# Side-chain replacements in an antibody Fv designed against a STAS/SEC14 domain-containing protein

The target was a STAS/SEC14 domain-containing protein from Flavobacteriaceae.

Target sequence: MGMFKYYNQPHAEIFIFDDFLIKQVKEGQLISYEETEKLKELLDKHFKNKKVAYIANRVHSFSINPMVYKEAEKIPNLIAVAIIPGSESMRANAEFEKKFYSKPYGIFDSLTDAVKWVKGILDKENSNNK

Starting Fv, numbered sequentially along each chain: VH: QVQLQESGPGLVKPSETLSLTCTVSGFSISGSELHWVRQAPGKGLEWLGVIASGGQTAYNTPFTSRLTISVDTSKNQFSLKLSSVTAADTAVYYCARLNPYFEFHWGQGTLVTVSS VL: EIVLTQSPDFQSVTPKEKVTITCRASQSIKIVLHWYQQKPDQSPKLLIKHANELLSGIPSRFSGSGSGTDFTLTINSLEAEDAATYYCQQSYTSRYTFGQGTKLEIK

All complex structures and effects on binding described here were computed predictions, not measurements.

## VH Leu98→Gly + VH Pro100→Arg + VL Val32→Glu

By the model, this candidate was far less likely to bind than the starting design, and it had no reliable pose. Originally, VH Pro100 in CDR-H3 lay against target Phe96 and Phe100, VL Val32 met target Tyr33, and VH Leu98 made no steady contact. Charged side chains may have suited these aromatic surfaces poorly, and glycine may have loosened the loop.

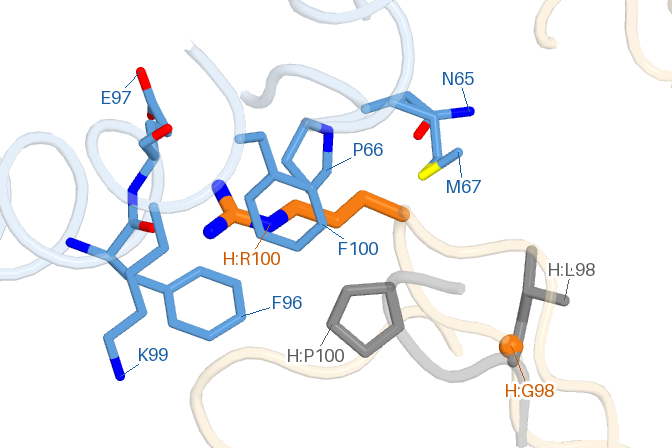
VH Pro100→Arg + VH Leu98→Gly are overlaid on the earlier pose, with old side chains gray, new ones orange and target residues, including Phe96 and Phe100, blue. Each close-up shows one of several predicted models, with close polar atoms joined by dashes; the description keeps to bonds found in a majority of the models.

## VH Val50→Trp + VH Gln56→Asn + VH Pro100→Phe

These replacements also made predicted binding far less likely, leaving the Fv without a well-defined placement. VH Gln56 in CDR-H2 had rested on target Gly28, Leu30 and Phe62 and hydrogen-bonded to Ser61 and Ser63. Shortening it may have weakened that fit, while large rings at VH 50, beside target Leu30, and VH 100 may have crowded the interface.

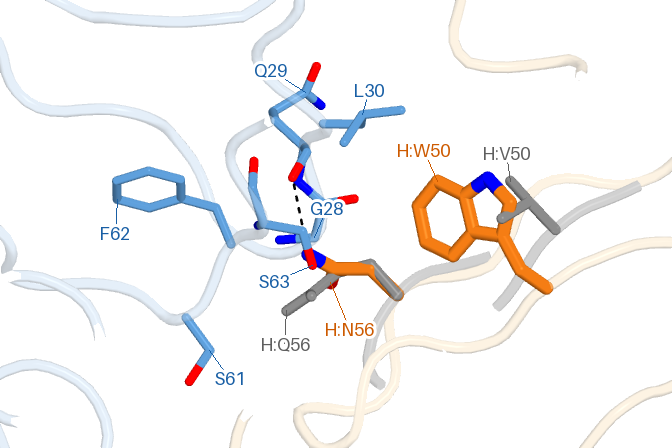
VH Gln56→Asn + VH Val50→Trp are shown with target Gly28 to Leu30 and Ser61 to Ser63.

## VH Gly55→Asn + VH Gln56→Lys + VL Tyr92→Asn

The model rated this candidate far less likely to bind than the start and could not position it confidently. VH Gly55 had no stable contact, but VL Tyr92 in CDR-L3 had covered target Tyr33, Glu34 and Glu37. Removing that ring together with the VH Gln56 amide plausibly disturbed two anchors at once.

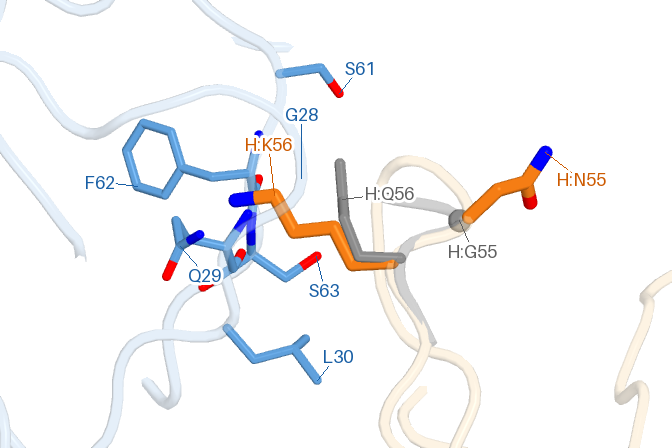
VH Gln56→Lys + VH Gly55→Asn are overlaid on the earlier pose near target Leu30, Ser61, Phe62 and Ser63.

## VH Ala52→Asn + VL Ser91→Leu + VL Thr93→Arg

Binding was again far less likely by the model, and no dependable complex emerged. VH Ala52 had grazed target Leu30 and Ser63, VL Ser91 had made a backbone hydrogen bond with target Ser32, and VL Thr93 had leaned on target Glu34. All three replacements added bulk, perhaps more than these sites could hold.

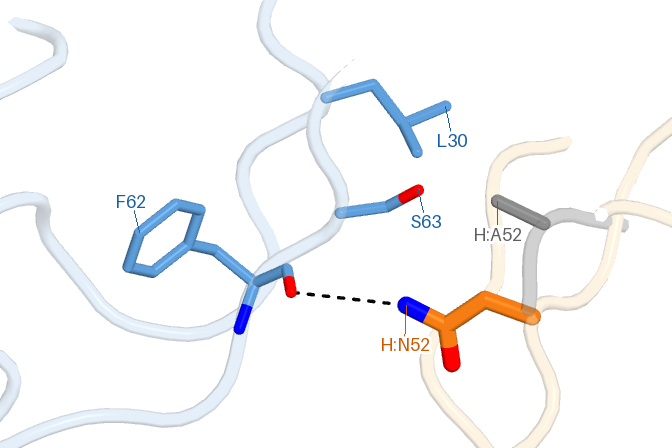
VH Ala52→Asn is shown beside target Leu30, Phe62 and Ser63.

## VH Glu33→Gln + VL Ser91→Gly

This pair was predicted to be far more likely to bind than the start and became the current lead. VH Gln33 lightly touched target Leu30, whereas the glutamate had no steady contact. VL Gly91 only brushed target Ser32 and Tyr33, without the earlier hydrogen bond, and VH Pro100 lost its packing on target Phe100.

These contacts did not explain the gain. Removing a charge from the interface may have lowered the cost of shedding water, but neither replacement was tested alone.

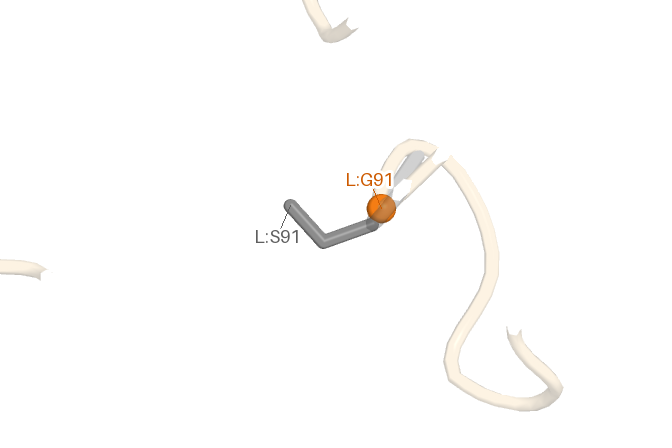
VL Ser91→Gly is shown, with no target residue near enough to draw.

## VH Thr57→Asn

With this replacement, modelled binding was about as likely as for the current lead, which was retained. Threonine and asparagine both only skimmed target Leu30, consistent with a peripheral site that accepted either small polar side chain.

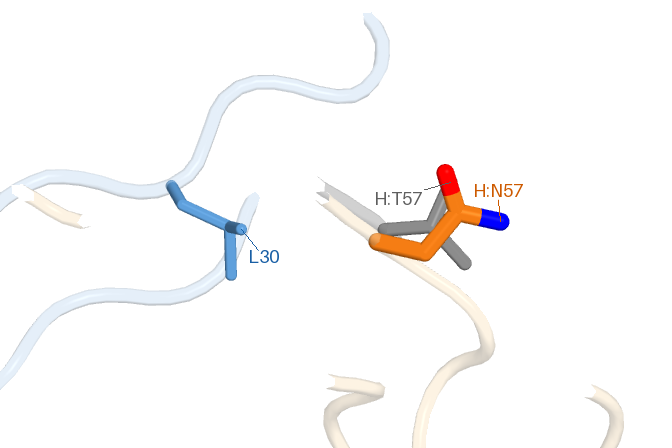
VH Thr57→Asn is shown beside target Leu30.

## VH Gln56→Leu + VL Tyr92→Arg + VL Ser94→Leu

This candidate was far less likely to bind than the current lead, by the model, and its pose was uncertain. Leucine could not reproduce the side-chain hydrogen bonding of VH Gln56, which had bonded to target Ser61. Arginine removed the VL Tyr92 ring from the target helix, and VL Leu94 added bulk where serine had met target Leu30. Any of these could have contributed.

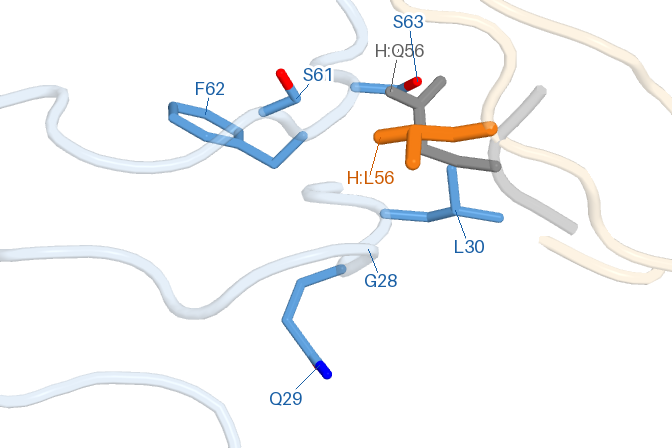
VH Gln56→Leu is shown with target Gly28 to Leu30 and Ser61 to Ser63.

## VH Gly31→Asn

This single CDR-H1 replacement made predicted binding more likely and was carried into the current lead. Glycine had made no consistent contact, whereas VH Asn31 lay against target Phe96. VH Phe102 also gained packing on target Tyr33. The added side chain probably helped by covering aromatic surface that glycine could not reach.

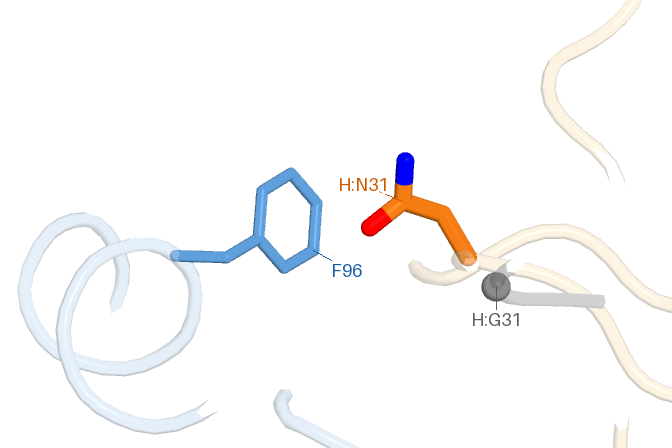
VH Gly31→Asn is shown beside target Phe96.

## VL Lys30→Arg + VL Val32→Ile

The model judged this CDR-L1 pair less likely to bind than the current lead. VL Lys30 had both packed against target Glu37 and formed a salt bridge with it. Arginine bridged target Glu37 and Glu71, but lost the packing and approached the like charge of target Lys40. VL Ile32 still met target Tyr33, although VL His50 lost its hydrogen bond to that residue. Repulsion and lost contacts may have outweighed the added salt bridge.

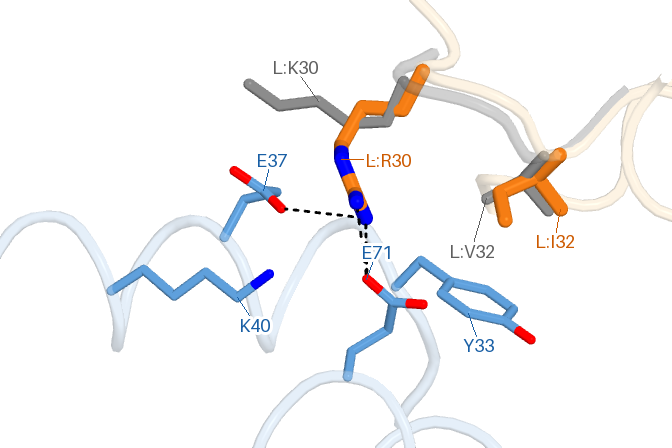
VL Lys30→Arg + VL Val32→Ile are shown with target Tyr33, Glu37, Lys40 and Glu71.

## VH Thr57→Asn + VH Asn99→Met

Predicted binding became far less likely with this pair. VH 57 still skimmed target Leu30, and neither residue at VH 99 steadily touched the target. Nearby, however, VH Pro100 lost target Phe96, and VH Tyr101 exchanged target Phe100 for Met67. Because VH Thr57→Asn had been neutral in an earlier lead, methionine was the likelier cause, perhaps by reshaping CDR-H3.

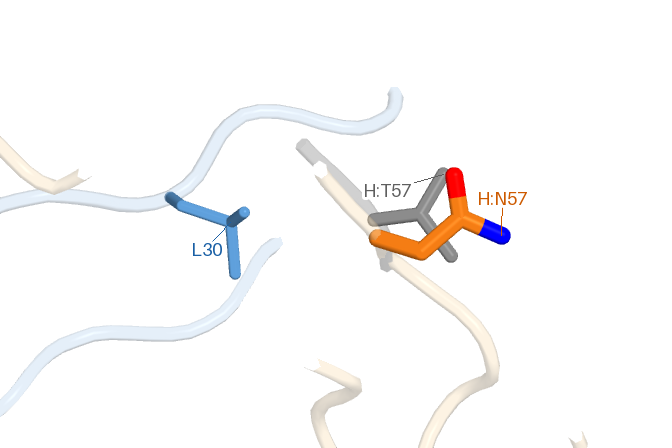
VH Thr57→Asn is shown next to target Leu30.

## VH Tyr101→Ala

This truncation left the Fv less likely to bind than the current lead, by the model. The tyrosine had rested on target Phe100, whereas alanine had no steady partner, and VH Phe102 lost its packing on target Tyr33. A new hydrogen bond from VL Ser94 to the backbone of target Leu30 apparently did not compensate.

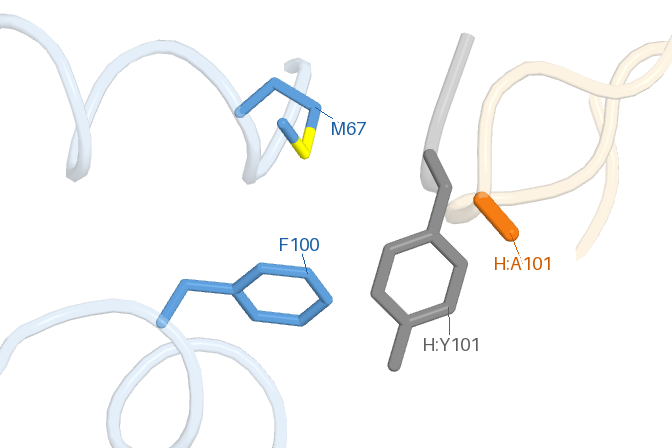
VH Tyr101→Ala is shown with target Met67 and Phe100.

## VH Asn31→Gln + VH Pro100→Arg + VL Tyr92→Leu

The model found this candidate far less likely to bind and gave it no trustworthy pose. In the current lead, VH Asn31 met target Phe96, VH Pro100 met target Pro66 and Phe96, and VL Tyr92 lay along target Tyr33, Glu34 and Glu37. A long, charged residue in a nonpolar patch and the loss of the tyrosine ring were plausible causes, though the replacements could not be separated.

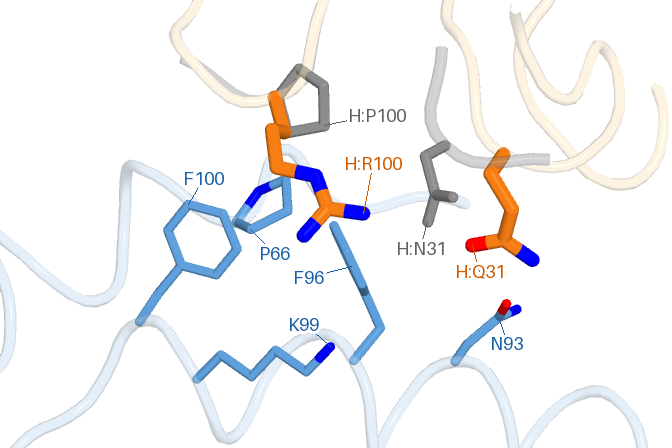
VH Pro100→Arg + VH Asn31→Gln are overlaid on the earlier pose near target Pro66, Phe96 and Phe100.

## VH Tyr101→Ala + VL Val32→Gln + VL Asn52→Asp

This combination was more likely to bind, by the model, and became the current lead. VH Ala101 packed against target Met67, whereas tyrosine had met target Phe100. VH Phe102 moved from target Tyr33 to Pro66 and Phe96, and VH Gln33 gained a hydrogen bond to target Ser63. VH Pro100 lost target Phe96, and VL His50 lost its bond to target Tyr33.

VL Gln32 lay against target Tyr33 as valine had, and VL 52 remained without steady contact. Since VH Tyr101→Ala alone had been unfavorable in the same lead, one or both VL replacements apparently made the difference, perhaps by letting CDR-H3 settle differently.

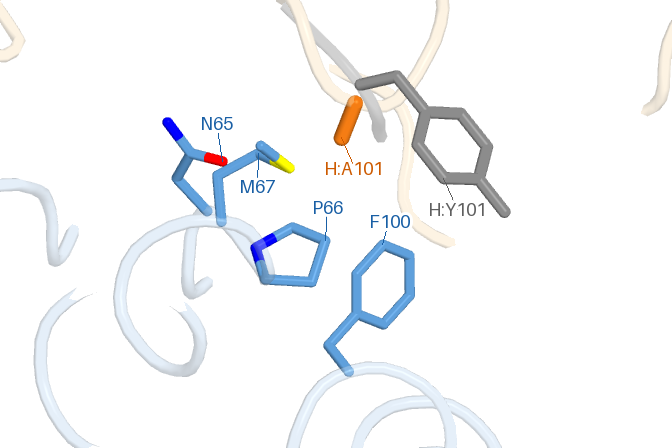
VH Tyr101→Ala is shown with target Asn65, Pro66, Met67 and Phe100.

## VH Gln56→Asn

Shortening this side chain by one methylene made modelled binding less likely than for the current lead. Asparagine kept the packing on target Gly28, Leu30 and Phe62 but bonded to Ser63 instead of Ser61. VH Gln33 lost its own bond to target Ser63, VH Ala101 lost target Met67, and VH Phe102 lost target Pro66. New contacts, from VH Ser53 to target Ser63 and VH Pro100 to target Phe100, seemed insufficient, suggesting that glutamine's reach helped align the wider interface.

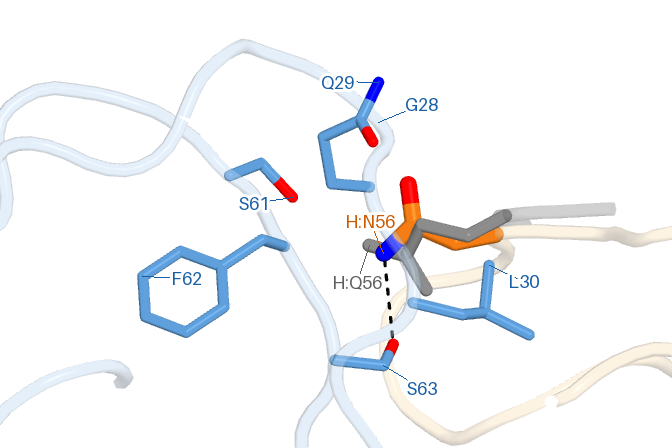
VH Gln56→Asn is shown with target Gly28 to Leu30 and Ser61 to Ser63.

## VL Gln32→Ile + VL Tyr92→Trp

By the model, this pair was less likely to bind than the current lead. Both positions kept their packing partners, and VL Trp92 added a main-chain hydrogen bond with target Tyr33. VH Gln56 gained packing on target Ser63, but VL Lys30 approached target Lys40, and the contacts of VH Gln33, Ala101 and Phe102 with target Ser63, Met67 and Pro66, respectively, disappeared. The branched isoleucine or the larger ring may have shifted the Fv.

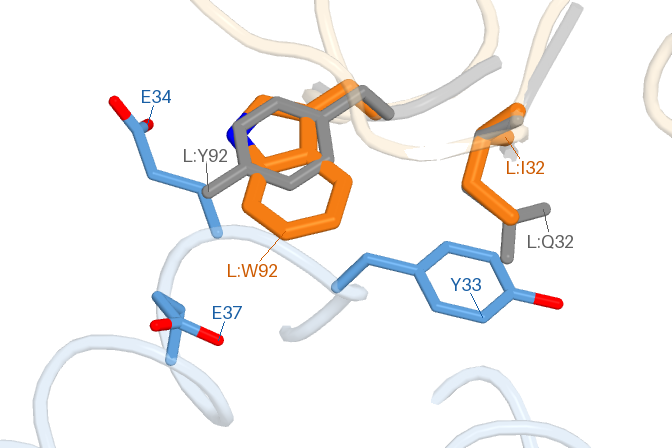
VL Tyr92→Trp + VL Gln32→Ile are shown with target Tyr33, Glu34 and Glu37.

## The resulting design and the target's preferences

The best design carried VH Gly31→Asn + VH Glu33→Gln + VH Tyr101→Ala + VL Val32→Gln + VL Asn52→Asp + VL Ser91→Gly. It was predicted to be far more likely to bind than the start, with a confidently modelled interface.

Final Fv: VH: QVQLQESGPGLVKPSETLSLTCTVSGFSISNSQLHWVRQAPGKGLEWLGVIASGGQTAYNTPFTSRLTISVDTSKNQFSLKLSSVTAADTAVYYCARLNPAFEFHWGQGTLVTVSS VL: EIVLTQSPDFQSVTPKEKVTITCRASQSIKIQLHWYQQKPDQSPKLLIKHADELLSGIPSRFSGSGSGTDFTLTINSLEAEDAATYYCQQGYTSRYTFGQGTKLEIK

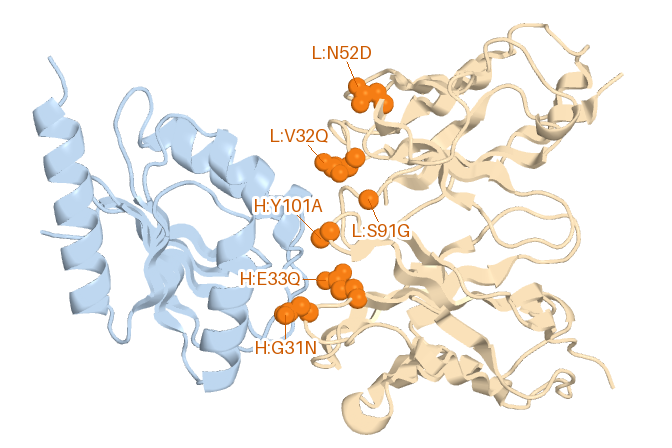
The whole final complex is shown with the target pale blue, the binder pale orange and side chains that differ from the start as orange spheres.

On the target helix bearing Tyr33, Glu34 and Glu37, the predictions favored tyrosine at VL 92 for packing and lysine at VL 30 for a salt bridge, supported by VL Gln32 and Thr93. At the target loops around Leu30 and Ser61 to Ser63, they favored neutral hydrogen-bonding side chains: glutamine at VH 56 and VH 33, and serine at VL 94. The nonpolar patch of target Pro66, Met67 and Phe96 was best covered by the small amide of VH Asn31, the ring of VH Phe102 and the methyl of VH Ala101, the last favored only alongside the accompanying VL replacements.

The predictions argued against shortening VH Gln56 and, probably, against methionine at VH 99. Every candidate that replaced VH Pro100 or VL Tyr92, or placed isoleucine at VL 32, also fared worse, although these changes were tested only in combinations. Positive charge near target Lys40 was likewise associated with poorer predictions, and an added local bond tended not to help when contacts elsewhere were lost.